The target is a secretion system C-terminal sorting domain-containing protein from the Chryseobacterium group, possibly a single domain of it: MKKLYSFFATVMVASGIFAQTVFNATFSDVSGTGGNDGGWSGGVANGTFTDGSSSYTTGGAWTLLKVYKGDGCLKVGTSSLKGSVTTPAITLTGNATLTFRAGAWNGANETTTLNVSATGATLSQANVTLVKGAFSTYTVDITGATGNVVLKFEAAAAGNNRFFIDDIKVTTGSLAVSDIKNAKAGSFVKNTFVKSDEITFGADVKDVKVYNMFGQVVKSASVKENGSVSVAELAKGNYIVTGTVNNEPVSQKILKD

The starting design is a 63-residue minibinder: SEEEERLARIQKEAEELLIFALRIMKRMLSDAAGKSAESRKTAQRFARILQIEIQREIEALGQ

Folding the sequences together gives this model.
């Protein structure tokens, strides 16, 4: 059993098909206030990290400048000074995807540009625009990684450009933002538990395919919204339904009863 | 024990979902082999979407 599980994990990683996490900073060990608890202005994030290279070592040696303890996250910068967060070295060759959650301090005069830079690789963009008082998830493509990548998150302006940051994650196997959104779209199939002999669709779906547990296509169709595909002849069990909605791929597991 | 039996069922279900995903992804990529660059790219996108869904299904088993 352990050998089989380890073999499958190794094959999936070696093929480069599955996303593999090579760095994941959750800051779940950071005990403070602000950000995740809904505090985005005065009176939060009062605990400090010492500036420099030794005050936060989870996942390796971070370099921090003007960083404060949020609620399972970091608050960065002051009203008058830039802050920055520099990751440990990340072992990475080739292409990857950076994701992180960030949001701006909710001050009237706060600016919201966050600079993102790398050594050892190229980033698809140099900055993101934050939302005051809320986290958003940002995605940046990493290309040309040469073995060690260091990421830096830094305010664009010297003051009143404070931000919270959380969930800094690097994955290989490159996930496009549209692929992530389409995986969550979930509603193109109306009945994921199929008790009737039909799969019913909530959208126009081109090139519907139904796969059995052996990876064989057992149904092919195109449907209009509220259209159906008969599965009366299919055995009870799990199936995967794929298709194209508005030129974007979608996938859904169903259970036929 | 009951907890050991529960964890064993979760592990078995996860393995079955992984095998299921691998078979479909292999089929998608194999069917696109020797076709246009656009067809191969589309197959890779479908494989990635399926990977995300199956990882979420496996993570849900542990909850």
């Amino acid at each position: 059993m352990k050998k089989l599980y380890s073999f499958f994990a190794t094959v999936m990683v070696a093929s480069g098909i599955f996303a593999q996490t090579v760095f994941n900073a959750t800051f779940s060990d950071v005990s403070g206030t602000g950000g995740n608890d809904g505090g985005w202005s005065g009176g939060v994030a009062n605990g400090t990290f010492t500036d420099g290279s030794s005050s936060y070592t989870t996942g390796g040696a971070w370099t921090l400048l003007k960083v404060y303890k949020g609620d399972g996250c970091l608050k960065v910068g002051t009203s008058s000074l830039k802050g920055s967060v520099t990751t440990p070295a990340i072992t990475l060759t080739g292409n990857a995807t950076l994701t992180f959650r960030a949001g701006a301090w909710n001050g009237a005069n706060e600016t919201t540009t966050l600079n993102v830079s790398a050594t050892g690789a190229t980033l698809s963009q140099a900055n993101v625009t934050l939302v005051k008082g809320a986290f958003s998830t940002y995605t940046v493509d990493i290309t040309g990684a040469t073995g060690n990548v260091v990421l830096k998150f830094e305010a664009a302006a010297a003051g009143n450009n404070r931000f919270f940051i959380d969930d800094i994650k690097v994955t290989t196997g490159s996930l496009a933002v549209s692929d992530i959104k389409n995986a969550k779209a979930g509603s193109f199939v109306k009945n994921t538990f199929v008790k009737s002999d039909e799969i019913t669709f909530g959208a126009d779906v081109k090139d519907v395919k139904v796969y059995n547990m052996f990876g064989q296509v057992v149904k092919s169709a195109s449907v209009k919204e509220n259209g159906s595909v008969s599965v009366a002849e299919l055995a009870k069990g799990n199936y995967i339904v794929t298709g194209t909605v508005n030129n974007e791929p979608v996938s859904q597991k169903i259970l036929k009863d | 024990s009951e907890e050991e039996e529960r964890l064993a069922r979760i592990q078995k279900e996860a393995e079955e979902l992984l095998i299921f995903a691998l078979r479909i992804m292999k089929r998608m990529l194999s069917d696109a082999a020797g076709k246009s660059a656009e067809s191969r790219k589309t197959a890779q996108r479908f494989a990635r979407i399926l990977q995300i869904e199956i990882q979420r299904e496996i993570e849900a088993l542990g909850q």

The site centers on target strands bearing Y211, I240, T242 and P249 to K253, together with the N212 to G215 loop. Binder helix 1 lays F20, I24 and M28 over the region around target Y211 and I240, while binder R23 hydrogen bonds to the backbone of target M213. Helix 2 sets R45, F46, I49, L50 and E53 along the strands. Helical target segments, including F8, F18 and their neighbors, supply further contacts.

Structures and effects alike come from computation, not from experiment. Each candidate is compared with the parent sequence, meaning the best design at that point, and all mutations are in the binder.

The predicted interaction between the target and the A21M/F46V variant suffers. In the parent sequence, A21 has no stable target contact, whereas F46 rests on target T242, G243 and P249. The variant cannot be placed reliably. Valine may cover too little of that patch, or methionine may crowd its surroundings, but the two effects cannot be separated.

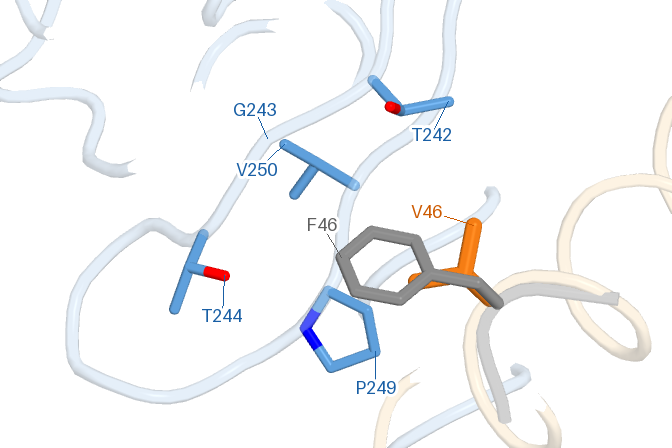
F46V, laid onto the parent's pose near target T242, G243 and P249, with the old side chain gray, the new one orange and target residues blue. Dashes in these pictures mark polar contacts in a single prediction; the discussion ignores those that don't recur across predictions.

For L50V, the computed verdict is a gain. Leucine lies against target I240, while valine only grazes target I240, T242 and S251. A shorter side chain may let helix 2 settle better on the strands, consistent with a new contact between binder E53 and target S251. Binder R45 loses its salt bridge to target D179. L50V is carried forward.

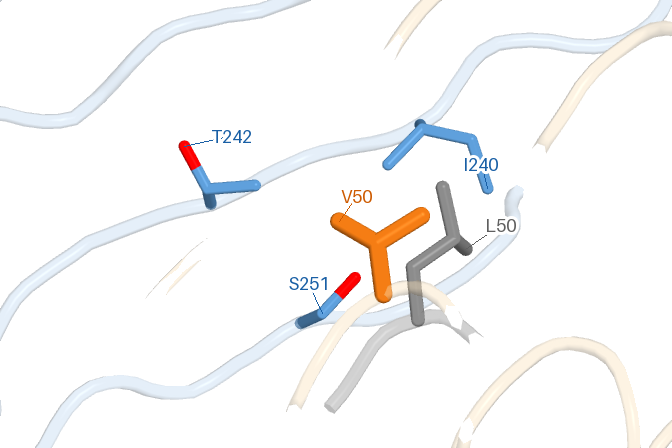
L50V beside target I240, T242 and S251.

M28Y has an unfavorable predicted effect on binding. The flexible methionine sits against target Y211, and with tyrosine no dependable binding geometry emerges. A rigid aromatic ring is plausibly too bulky for this space, and the parent sequence stands.

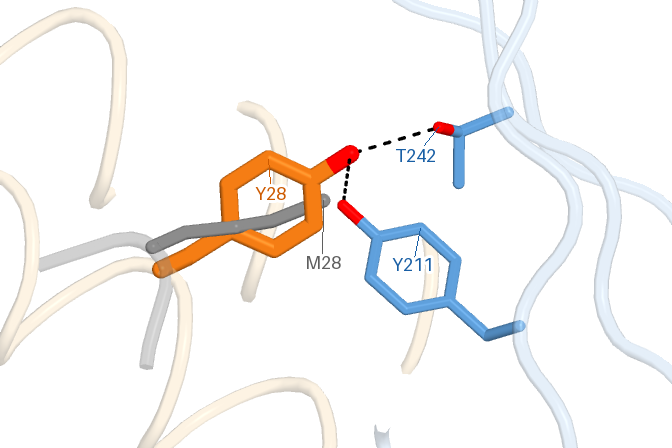
M28Y beside target Y211 and T242.

The modelled effect of I54M/R56Q on binding is about neutral. Methionine preserves the hydrophobic contact of I54 with target I240. Position 56 remains marginal, brushing target N182 as arginine and target K184 as glutamine. Neither role changes much, and neither mutation is kept.

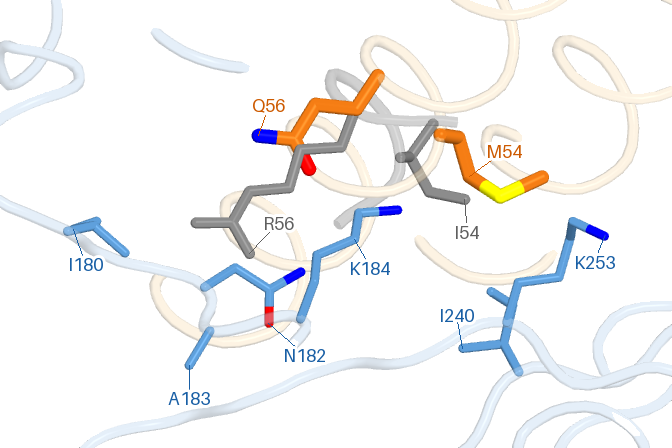
I54M/R56Q with target N182, K184, I240 and K253.

The predicted interaction with the target suffers greatly in the L22I variant. L22 contacts target S15 in the parent sequence, but the variant has no reliable placement. Isoleucine branches closer to the backbone and could disturb the packing of helix 1, although that contact alone does not explain so large a loss. Leucine stays.

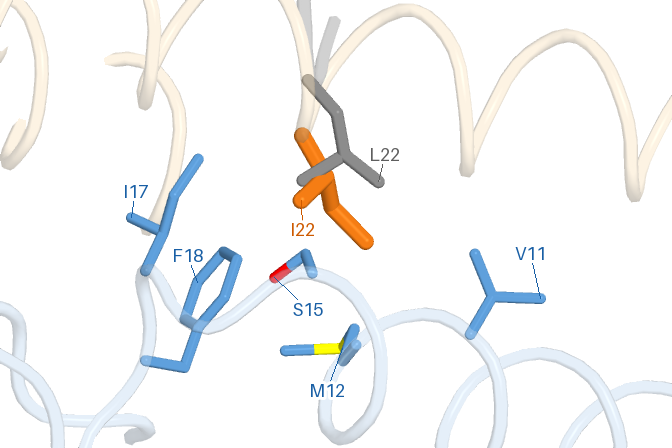
L22I, laid onto the parent's pose near target V11, S15 and I17.

For F20Y/R23K, the computed verdict is a large loss. F20 normally nestles among target N212, M213, N238, Y239 and I240, while R23 hydrogen bonds to the target M213 backbone and leans on target F214. The variant's position is uncertain. An added hydroxyl could upset the ring's fit, and lysine may not reproduce arginine's bonding geometry. Either could be responsible, and both are dropped.

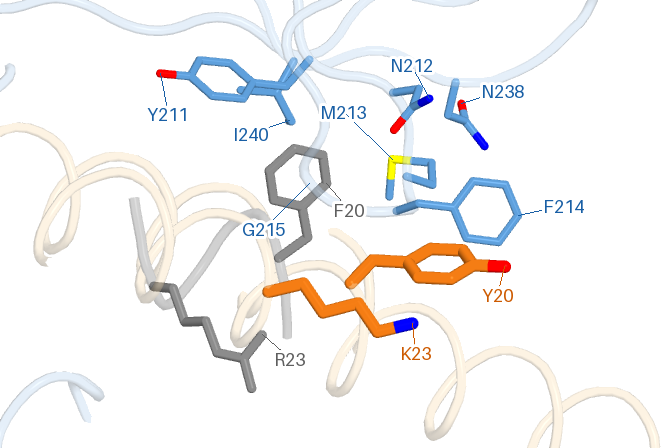
F20Y/R23K with target N212, M213, F214, N238 and I240.

I24V registers as favorable for predicted binding. Valine keeps the contacts with target Y211 and I240 despite having one carbon fewer. Elsewhere, binder L18, L22 and Q51 gain contacts with target F7, V11 and F8, respectively, as some others in that region lapse. As at position 50, less bulk near target I240 may allow a better fit. I24V joins the parent sequence.

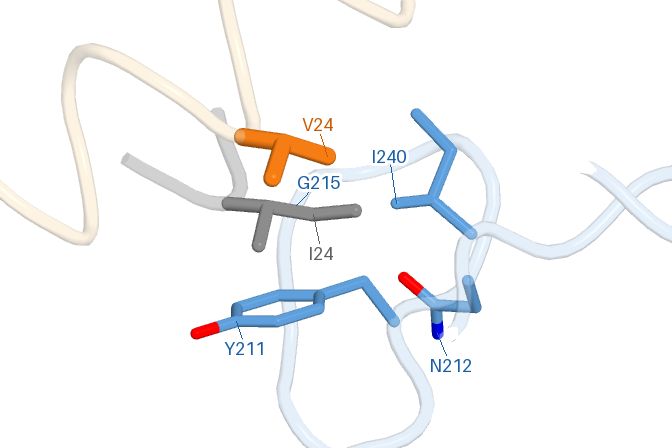
I24V beside target Y211 and I240.

The expected effect of L18S on binding is positive. Leucine touches target F7, F8 and V11, and serine retains the two phenylalanines. Binder I58 regains a contact with target F8, while binder E59 loses a hydrogen bond to target Y5. The contacts do not readily explain why a small polar residue helps beside this hydrophobic surface, though relief of crowding is possible. L18S is kept.

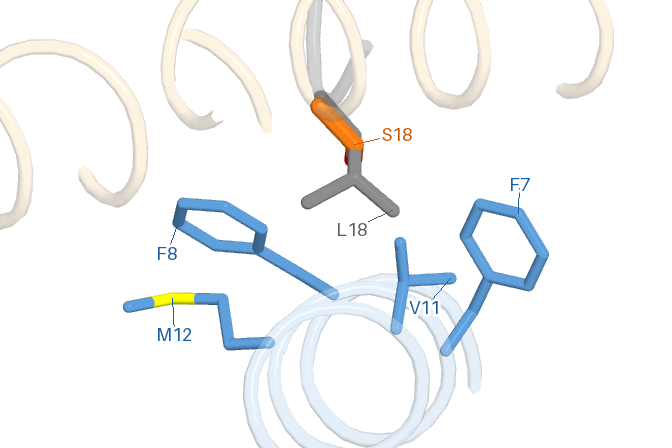
L18S beside target F7, F8 and V11.

The modelled interaction between the target and the F46M variant is essentially unaffected. Methionine covers target T242, G243 and P249, just as phenylalanine does. This suggests that the patch accepts a sizeable hydrophobic side chain with or without a ring. The parent sequence retains F46.

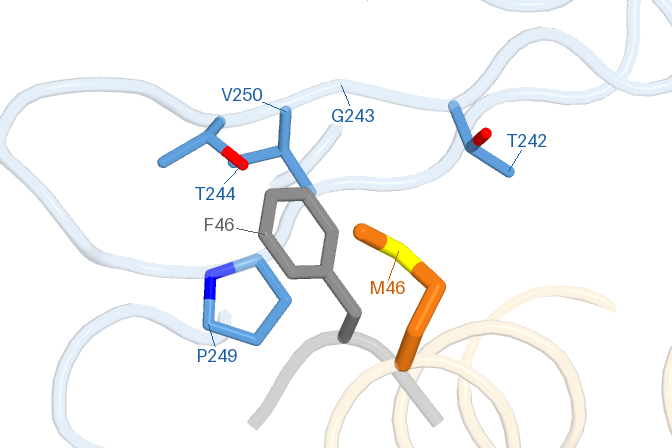
F46M over target T242, G243 and P249.

For M28I/E59L, the predicted verdict is a gain. Isoleucine maintains the contact with target Y211. Position 59 changes from a glutamate that skims target Y5 to a leucine against target F18, a reasonable hydrophobic pairing. The binder also shifts, bringing its I10, Q11 and E15 onto target F7, T10 and A14. Neither mutation can be credited alone, and both are carried forward.

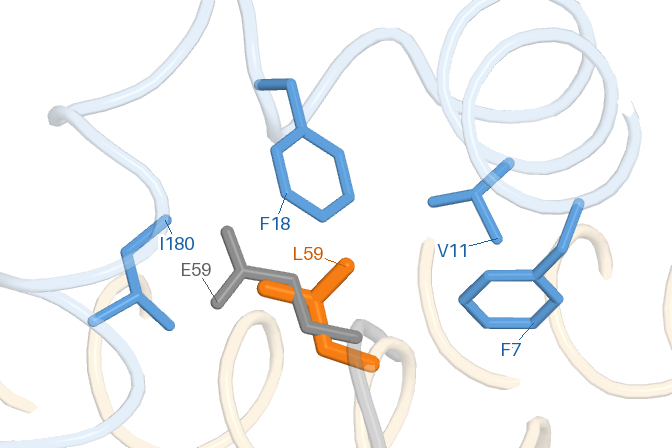
E59L near target F7, V11, F18 and I180, with the previous binder laid onto the new pose.

I49H/R56L has practically no effect on computed binding. Histidine keeps the contacts of I49 with target P249 and V250 and adds hydrogen bonds to target S251. Position 56 only brushes target I180 and A183 in either form, and the pose shifts. The new bonds may merely repay the cost of removing water from polar groups, or the mutations may offset each other. The candidate is set aside.

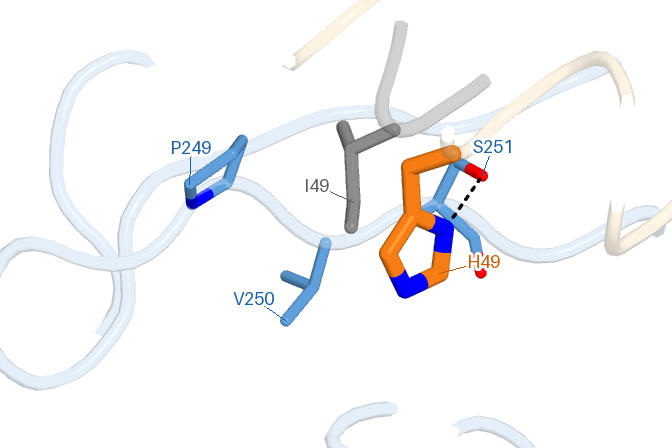
I49H beside target P249, V250 and S251.

The predicted effect of R45K on binding is roughly neutral. Arginine forms a salt bridge with target E248 and lies against target P249. Lysine loses the bridge and makes only glancing contact with the proline. That particular bridge thus seems dispensable, at least while a long, positively charged side chain remains. R45 is retained.

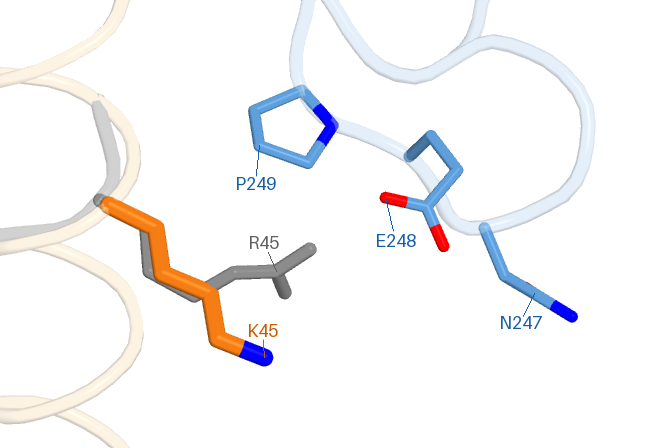
R45K near target N247, E248 and P249.

The computed interaction between the target and the R45V variant suffers. Valine still contacts target P249 but cannot pair with target E248, and the binder shifts, losing contacts with target F7, A14 and S15. Since lysine is tolerated, the cost may lie in removing the positive charge or in valine's lower helix propensity. The mutation is not kept.

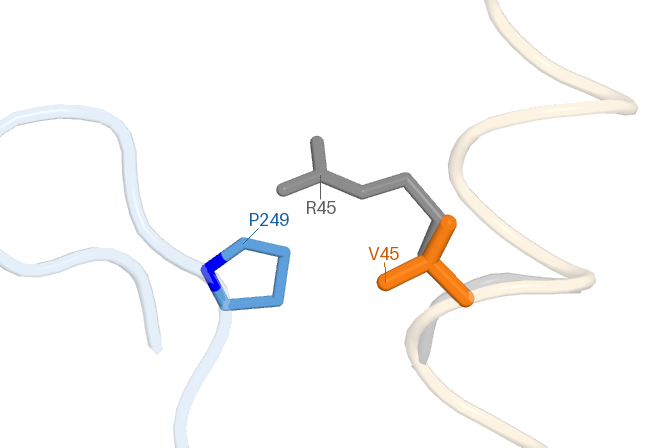
R45V beside target P249, with the previous binder laid onto the new pose.

For V50L, the modelled verdict is a large loss. Both residues contact target I240, but restoring leucine moves the binder and separates its I10, Q11 and E15 from their target partners. This agrees with the earlier L50V result and suggests that extra length here interferes with the seating of the whole binder. V50 stays.

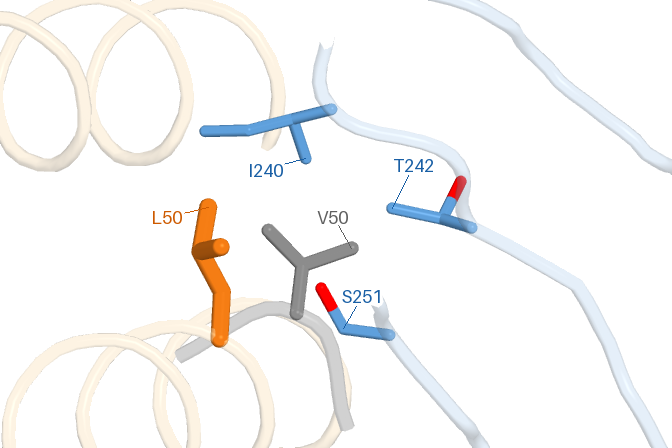
V50L beside target I240, T242 and S251.

R56E leaves predicted binding about where it was. Arginine lies at the fringe of target I180, A183, A185 and Q252, and glutamate has no persistent target contact. Binder E53 gains hydrogen bonds to target S251 and Q252 without net benefit. Tolerance of a charge reversal suggests that position 56 contributes little. The parent sequence is unchanged.

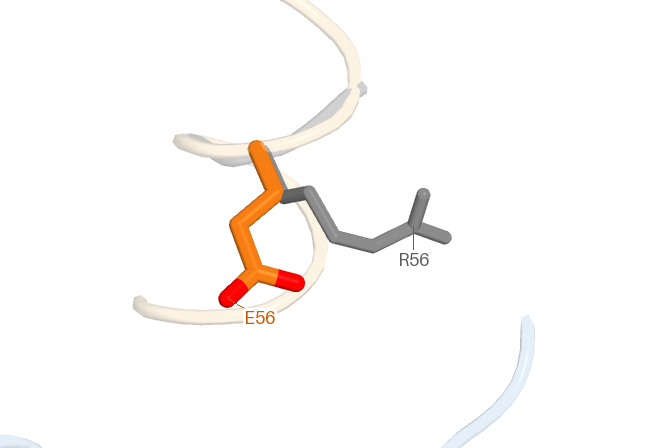
R56E, with the previous binder laid onto the new pose and no target residue near enough to draw.

The expected effect of I49V/E57Q on binding is positive. Valine holds the contacts with target P249 and V250 and adds target S251, while glutamine lies against target K253 as glutamate did. The smaller residue may sit more snugly on the strand, and the lysine contact evidently needs no negative charge. Their separate contributions are unresolved, and both mutations are kept.

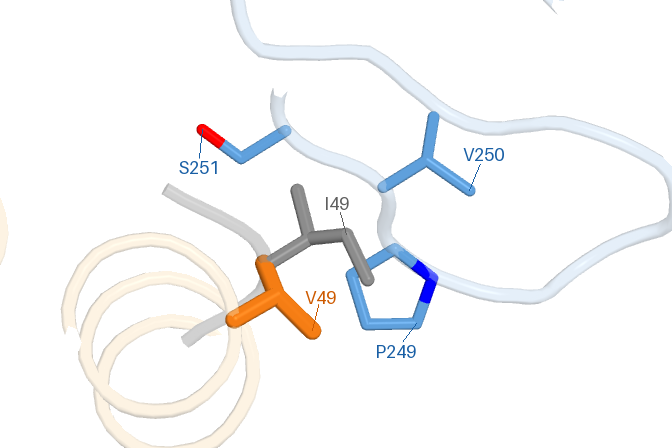
I49V beside target P249, V250 and S251.

The predicted interaction between the target and the F20Y variant suffers. Tyrosine keeps the neighbors of phenylalanine and adds hydrogen bonds to the backbone of target Y211, N238 and I240. Burying the hydroxyl may cost more than those bonds return. F20Y could therefore explain part of the earlier F20Y/R23K loss, although the parent sequence differs. F20 is retained.

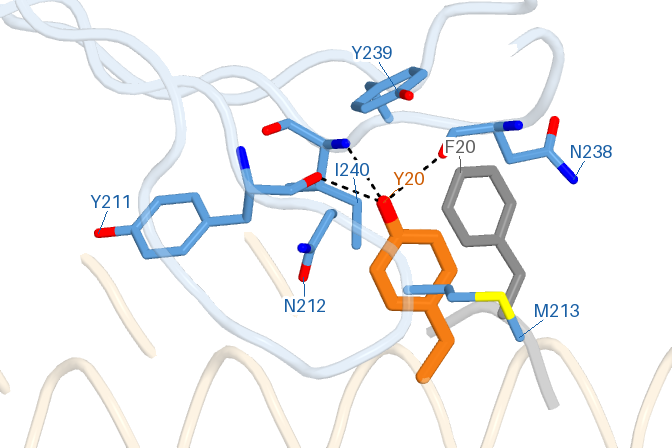
F20Y among target Y211, N212, M213, N238, Y239 and I240.

The best design overall is L18S/I24V/M28I/I49V/L50V/E57Q/E59L, which has a confidently modelled interface and is predicted to bind far better than the start: SEEEERLARIQKEAEELSIFALRVMKRILSDAAGKSAESRKTAQRFARVVQIEIQRQILALGQ

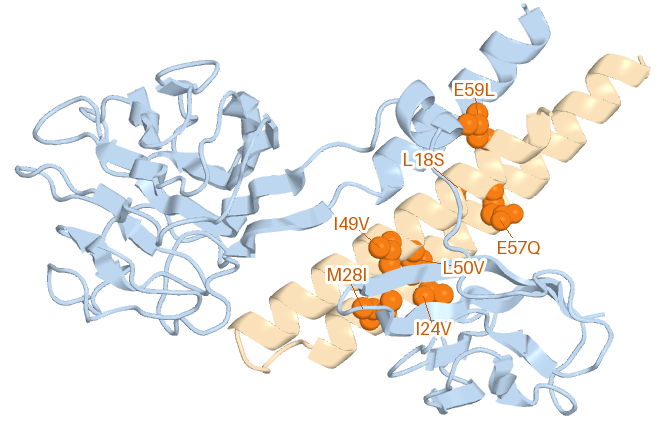
The final complex, with the target pale blue, the binder pale orange and the side chains that differ from the start as orange spheres.

The predictions favor a hydrophobic binder face closely sized to the target strands. On helix 1, this means phenylalanine at 20, between target M213 and I240, with valine at 24 and isoleucine or methionine at 28 against target Y211. Binder R23 supplies a hydrogen bond to the target loop's backbone. Toward the target's N-terminal segment, leucine is preferred to isoleucine at binder position 22, and serine to leucine at 18.

On helix 2, the predictions favor valine at 50 over target I240, phenylalanine or methionine at 46 over target P249, and arginine or lysine at 45 near target E248. Binder E53 hydrogen bonds to target Q252 and K253. Binder V49, Q57 and L59, like I28, are supported only as members of pairs, and position 56 is permissive. The substitutions to avoid are tyrosine at 20 or 28, valine at 45 and, above all, isoleucine at 22 and leucine at 50. Around target I240, compact aliphatic side chains improve predicted binding, whereas added hydrogen bonds along the strands bring no net gain in these candidates.